# Nanobody edits against an Elusimicrobiota response regulatory domain

A cysteine on a helix, next to a histidine, marks this site on a response regulatory domain-containing protein from unclassified Elusimicrobiota. All structures and binding outcomes here are computed, not measured.

Target: MPKTILAVDDEESLLRLYERALSDRGYMITLANGTTRARALMGANSYDLLITDLMLGDGSGTELIELAAAGNGKTKCILITGSVKHCEMPLFAEKYGLKGFFEKPFSIEALQGLVKEILQEPA

Starting nanobody: QVKLQESGGGLVQPGGSLRLSCASSVPLFSLYYMGWYRQAPGKQRELVAGIDSGGGTEYADSVKGRFTISRDDAKNTVFLQMNSLTTEDTAVYYCNALTAAGGRITFYWGQGTQVTVSS

Folding the sequences together gives this model.
Amino acid sequence: MPKTILAVDDEESLLRLYERALSDRGYMITLANGTTRARALMGANSYDLLITDLMLGDGSGTELIELAAAGNGKTKCILITGSVKHCEMPLFAEKYGLKGFFEKPFSIEALQGLVKEILQEPA
Amino acid sequence: QVKLQESGGGLVQPGGSLRLSCASSVPLFSLYYMGWYRQAPGKQRELVAGIDSGGGTEYADSVKGRFTISRDDAKNTVFLQMNSLTTEDTAVYYCNALTAAGGRITFYWGQGTQVTVSS
């Protein structure tokens, strides 16, 4: 079964980049443009990886990360954001079990590599 | 194996000062974001102060003006100077080293050093 990824960002151009880059690598990609759509998808489906921005137009990516953690606990998370205080990240990452973090702008090749590494880890 | 070792904790009276040190064996120390965190009994661990690879600093509101974080990259060491201590500063203080290079979050915790502020 191919690995399933939910990618969430309110920037349409970035969602299209995720789709092209990750589908090319054999993953099943589902896109959401905000927290409302992402929650509906997560309620109906199980995903191996959540990629989300922190600041979404209709809510916060932390809500989605918490939902992933509250489920069966097997959904891994990558945060991609335009701003973050690195001094706060150890507590945030430990609380939510984050597997990856990128600042925008980021290298799509680096993201592809991290996704491969994360999805090869045992649950 | 990466090791962070805190030192300099102890018992001090209110209004006193302490200086904490954290010696690190992380590779390429100068590239790490370094921080001090603390945990009082029954409370969650919280940020005290942080310092990035370029020397930029950040402080929790409760310690601004009283605490100073600094780093010596030649000695792979981060420091926390704590002045005007109060009983509310009593906690175990932990050192943390963080990198997010390539998007993968990697961090290490020290074992902690006890700071007790009591008359």

Numbering is sequential along each chain, not by an antibody scheme. Each step edits the incumbent, the best binder so far, and is compared with it.

## Step 1: Y33D + F107E

How does Y33D + F107E alter the predicted interaction?

Result: It is greatly diminished. In the incumbent, Y33 in CDR1 rests against target H86, and F107 in CDR3 against target A93 and E94. The variant cannot be placed reliably. Repulsion from E94 may contribute, but neither edit is tested alone.

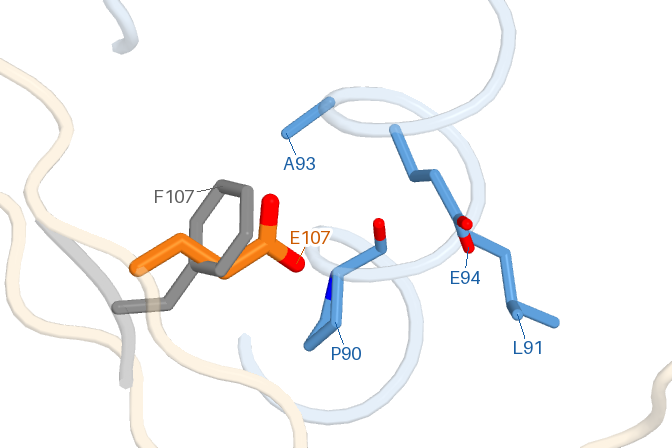
F107E beside target P90, L91, A93 and E94, with the old side chain gray, the new orange and target residues blue. The close-ups each come from a single predicted structure, whose polar contacts are dashed; the text follows the consensus of the predictions, so the two can differ.

## Step 2: I105P

What is the modelled binding outcome of I105P?

Result: A large reduction. I105 in CDR3 nestles among target M89, A93, L98, G100 and F101, whereas proline reaches only M89 and F101. It probably underfills this hydrophobic patch and constrains the backbone.

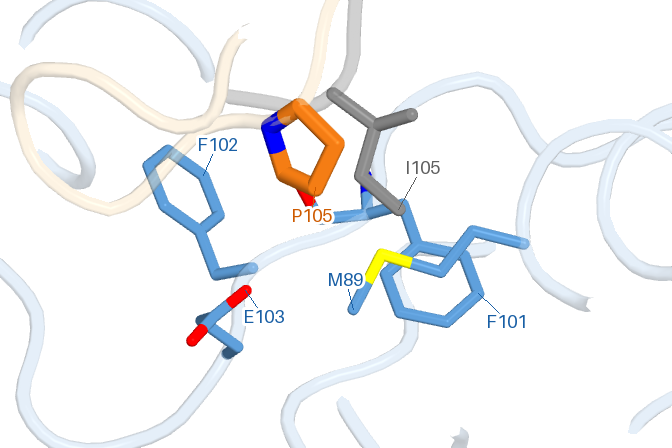
I105P near target M89, F101, F102 and E103, with the old binder overlaid on the new pose.

## Step 3: G103L

What is the computed consequence of G103L?

Result: Reduced binding. G103 in CDR3 forms a backbone hydrogen bond with target F101. Leucine loses it and meets target F106 and S107 instead, suggesting that bulk here displaces the loop.

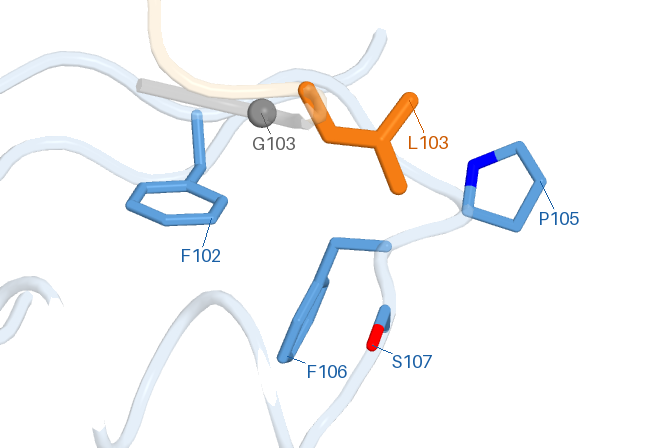
G103L near target F102, P105, F106 and S107, with the old binder overlaid.

## Step 4: I51H

What affinity change is expected for I51H?

Result: An increase, and I51H is carried forward. Neither residue at this CDR2 position steadily touches the target, so the effect appears indirect. Binder Y33 gains contact with target P90, and binder I105 gains a backbone hydrogen bond with target K99.

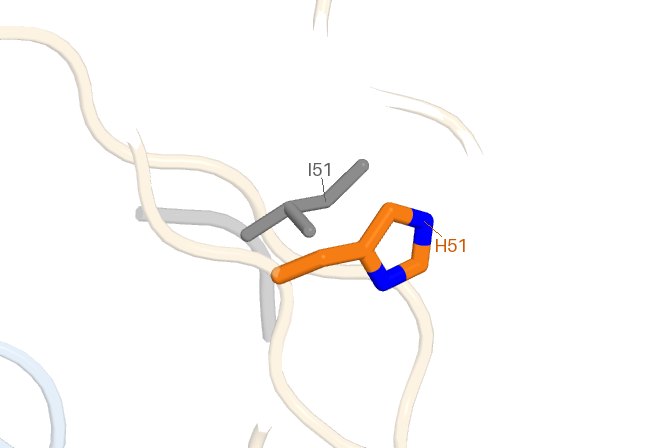
I51H, with no target residue close enough to draw.

## Step 5: G103I

Does G103I strengthen predicted binding?

Result: No, it gets much weaker. Isoleucine trades glycine's backbone bond to target F101 for contact with target F102 and A110. Binder E58 also loses its salt bridge to target K85. The added hydrophobic contact apparently cannot compensate.

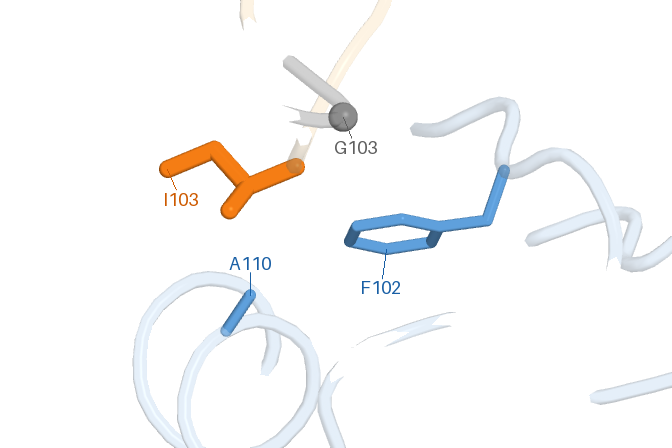
G103I near target F102 and A110, with the old binder overlaid.

## Step 6: G103L

With I51H present, how does G103L alter the modelled interaction?

Result: It is greatly diminished. Leucine again exchanges the bond to target F101 for contact with target F106 and S107, and the salt bridge to target K85 disappears. Close backbone pairing here probably depends on glycine's small size or flexibility.

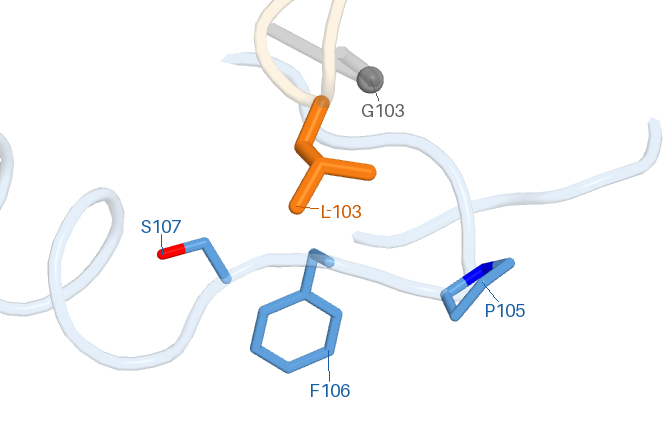
G103L near target P105, F106 and S107, with the old binder overlaid.

## Step 7: L98R

What is the predicted binding outcome of L98R?

Result: A large reduction. Binder L98 in CDR3 lies against target M89 and P90. Arginine keeps P90 and hydrogen-bonds to the backbone of target H86, but leaves M89, and the bridge to target K85 is lost. A charge seems ill suited to this nonpolar spot.

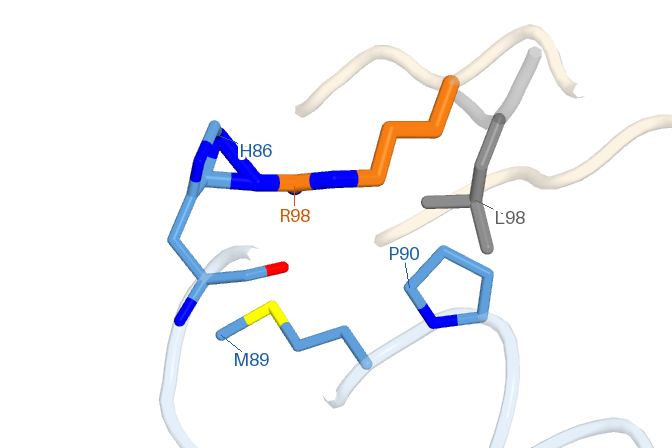
L98R beside target H86, M89 and P90.

## Step 8: L98K

What is the computed consequence of L98K?

Result: Sharply reduced binding. Lysine gives up target M89 and P90 and forms a salt bridge with target E94, while binder I105 loses its backbone bond to target K99. As with arginine, a new polar bond appears a poor exchange for leucine's fit.

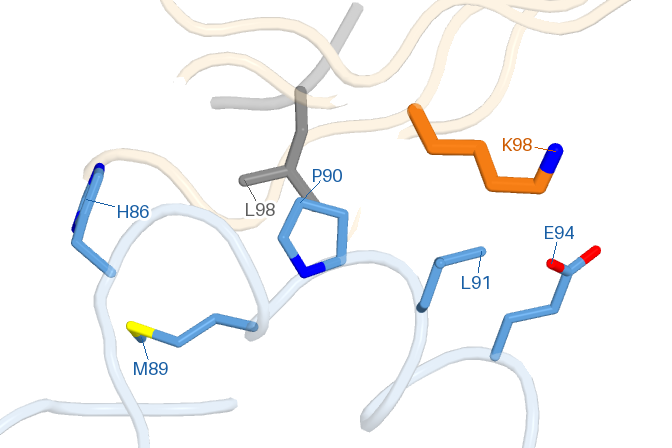
L98K beside target H86, M89, P90, L91 and E94.

## Step 9: F107K

What affinity change is expected for F107K?

Result: A decrease. Phenylalanine covers target A93 and E94, whereas lysine pairs with E94's charge and leaves A93. The binder shifts, and its framework Y37 loses a hydrogen bond to the backbone of target C87. The ring probably helps seat the binder on this helix.

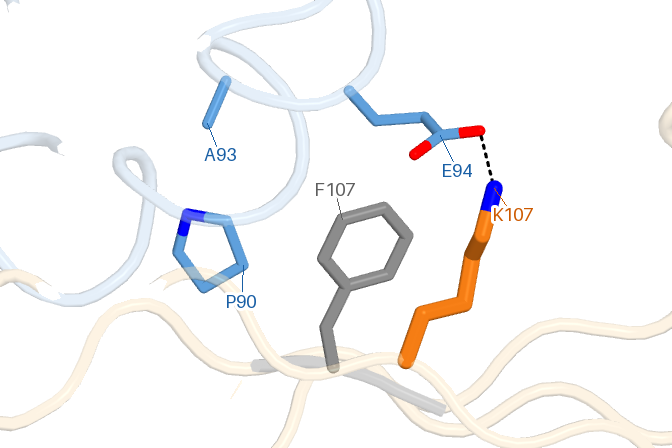
F107K beside target P90, A93 and E94.

## Step 10: G56S + A100K

Does G56S + A100K strengthen predicted binding?

Result: Yes, and both edits join the incumbent. In CDR3, A100 only grazes target F101, while lysine lies along target E103 and forms a salt bridge with it. The loop's backbone bonds change too: binder G102 gains one with target S107, and binder G103 loses its bond with target F101. Position 56 in CDR2 makes no steady contact before or after. The charge pair is a plausible cause, but the edits are not separated.

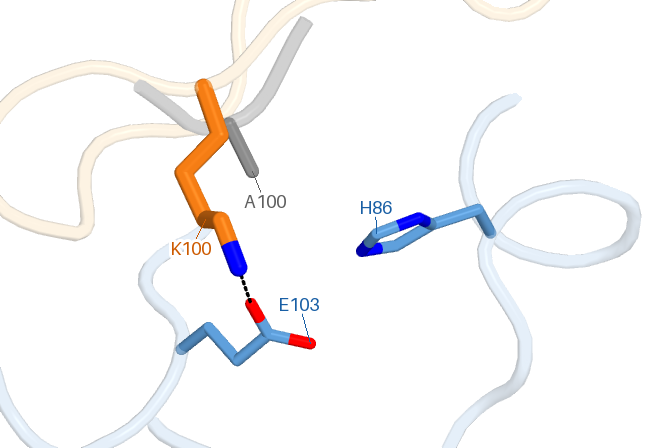
A100K near target H86 and E103, with the old binder overlaid.

## Step 11: G102H

How does G102H alter the modelled interaction?

Result: It leaves it essentially unaltered, so the incumbent stays. Histidine preserves glycine's hydrogen bond with target S107, which uses only backbone atoms and so may be indifferent to the side chain.

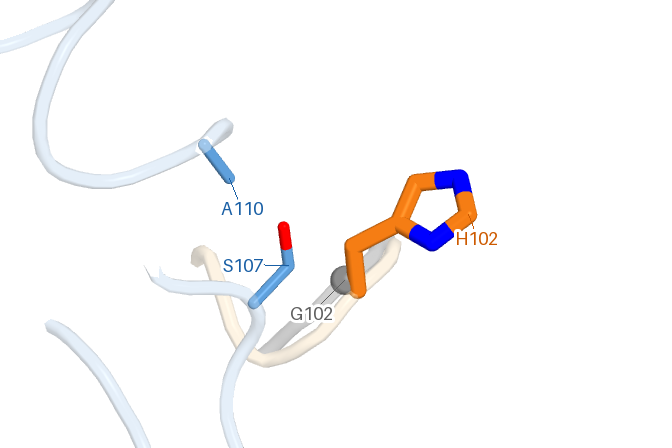
G102H beside target S107 and A110.

## Step 12: I105T + F107V

What is the predicted binding outcome of I105T + F107V?

Result: A large reduction. Threonine keeps the backbone bond that I105 now makes with target F101, but loses the close fit against target M89 and F101. Valine, like phenylalanine, touches target P90 and A93. Less buried hydrophobic surface is a likely reason, though each edit's share is unknown.

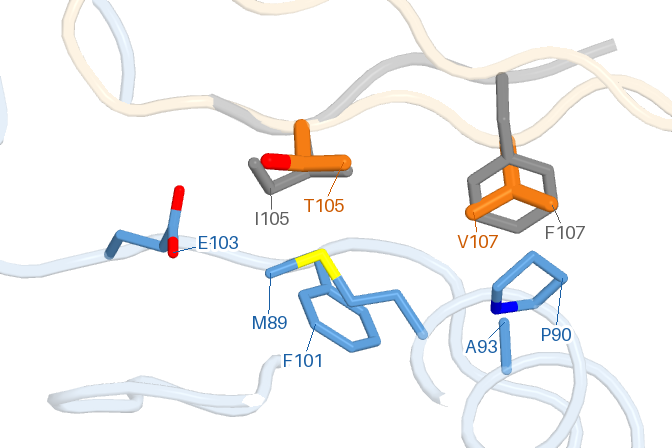
I105T + F107V beside target M89, P90, A93, F101 and E103.

## Step 13: K100Q + G102I

What is the computed consequence of K100Q + G102I?

Result: Reduced binding. Neutral glutamine still touches target E103 but cannot form lysine's salt bridge. Isoleucine retains the backbone bond to target S107 and adds contact with S107 and target A110. Since G102H is tolerated, the lost charge is the likelier cause, although this step does not isolate it.

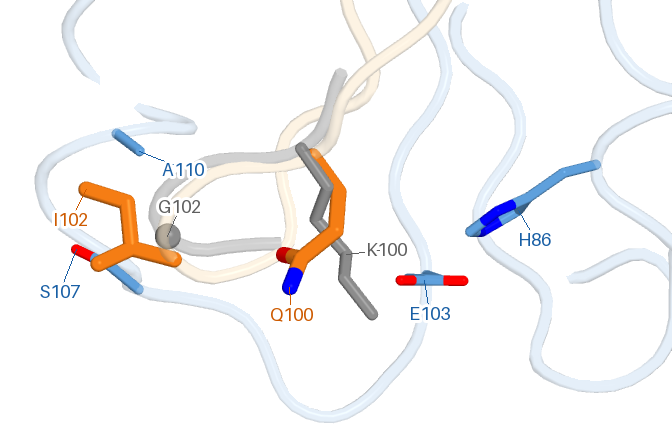
K100Q + G102I beside target H86, E103, S107 and A110.

## Step 14: Y32P

What affinity change is expected for Y32P?

Result: An increase, and Y32P is carried forward. The CDR1 tyrosine has no steady target contact, and proline only brushes target H86. However, binder D52 gains a hydrogen bond to H86, and binder Y37 regains target P90. Proline may act indirectly by shaping its loop.

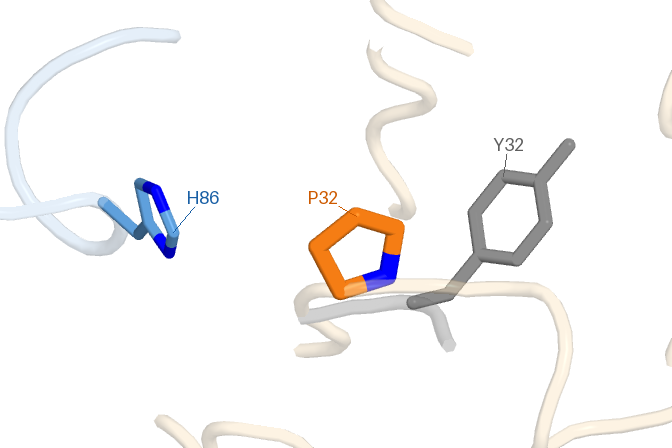
Y32P near target H86, with the old binder overlaid.

## Step 15: G102W

Does G102W strengthen predicted binding?

Result: No, it stays about the same, and glycine remains. Tryptophan keeps the backbone bond to target S107 and also leans against that residue. There seems to be room for bulk here, but little reward.

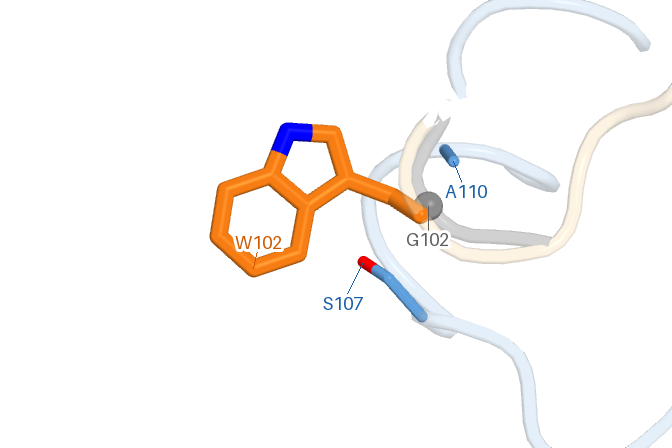
G102W beside target S107 and A110.

## Y32P + I51H + G56S + A100K

The best design overall carries these edits. It is predicted to bind far better than the start, with a confidently modelled interface.

Final nanobody: QVKLQESGGGLVQPGGSLRLSCASSVPLFSLPYMGWYRQAPGKQRELVAGHDSGGSTEYADSVKGRFTISRDDAKNTVFLQMNSLTTEDTAVYYCNALTKAGGRITFYWGQGTQVTVSS

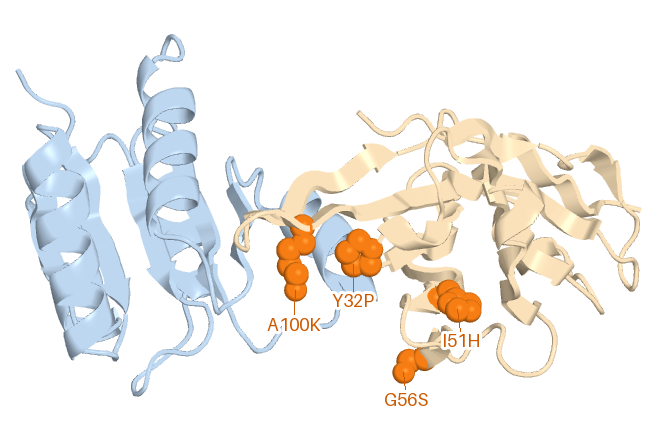
The final complex, with the target pale blue, the binder pale orange and side chains that differ from the start as orange spheres.

## What this target wants

The predictions favor hydrophobic side chains at binder L98, I105 and F107, covering the target's helix from H86 to A93 and its strand at F101. Binder Y33, Y37 and W109 add aromatic contact along that helix. Around this core, binder K100, R104, R45 and E58 meet opposite charges on target E103, E117, E94 and K85, respectively.

They also favor CDR3 backbone pairing with target F101, E103 and S107, with glycine at binder position 103, while position 102 tolerates histidine or tryptophan. Binder P32 and H51 appear to help indirectly. The edits to avoid, by these predictions, are bulk at binder position 103, proline at 105, smaller residues at 105 and 107 together, and positive charge at 98 or 107, even when it offers a salt bridge.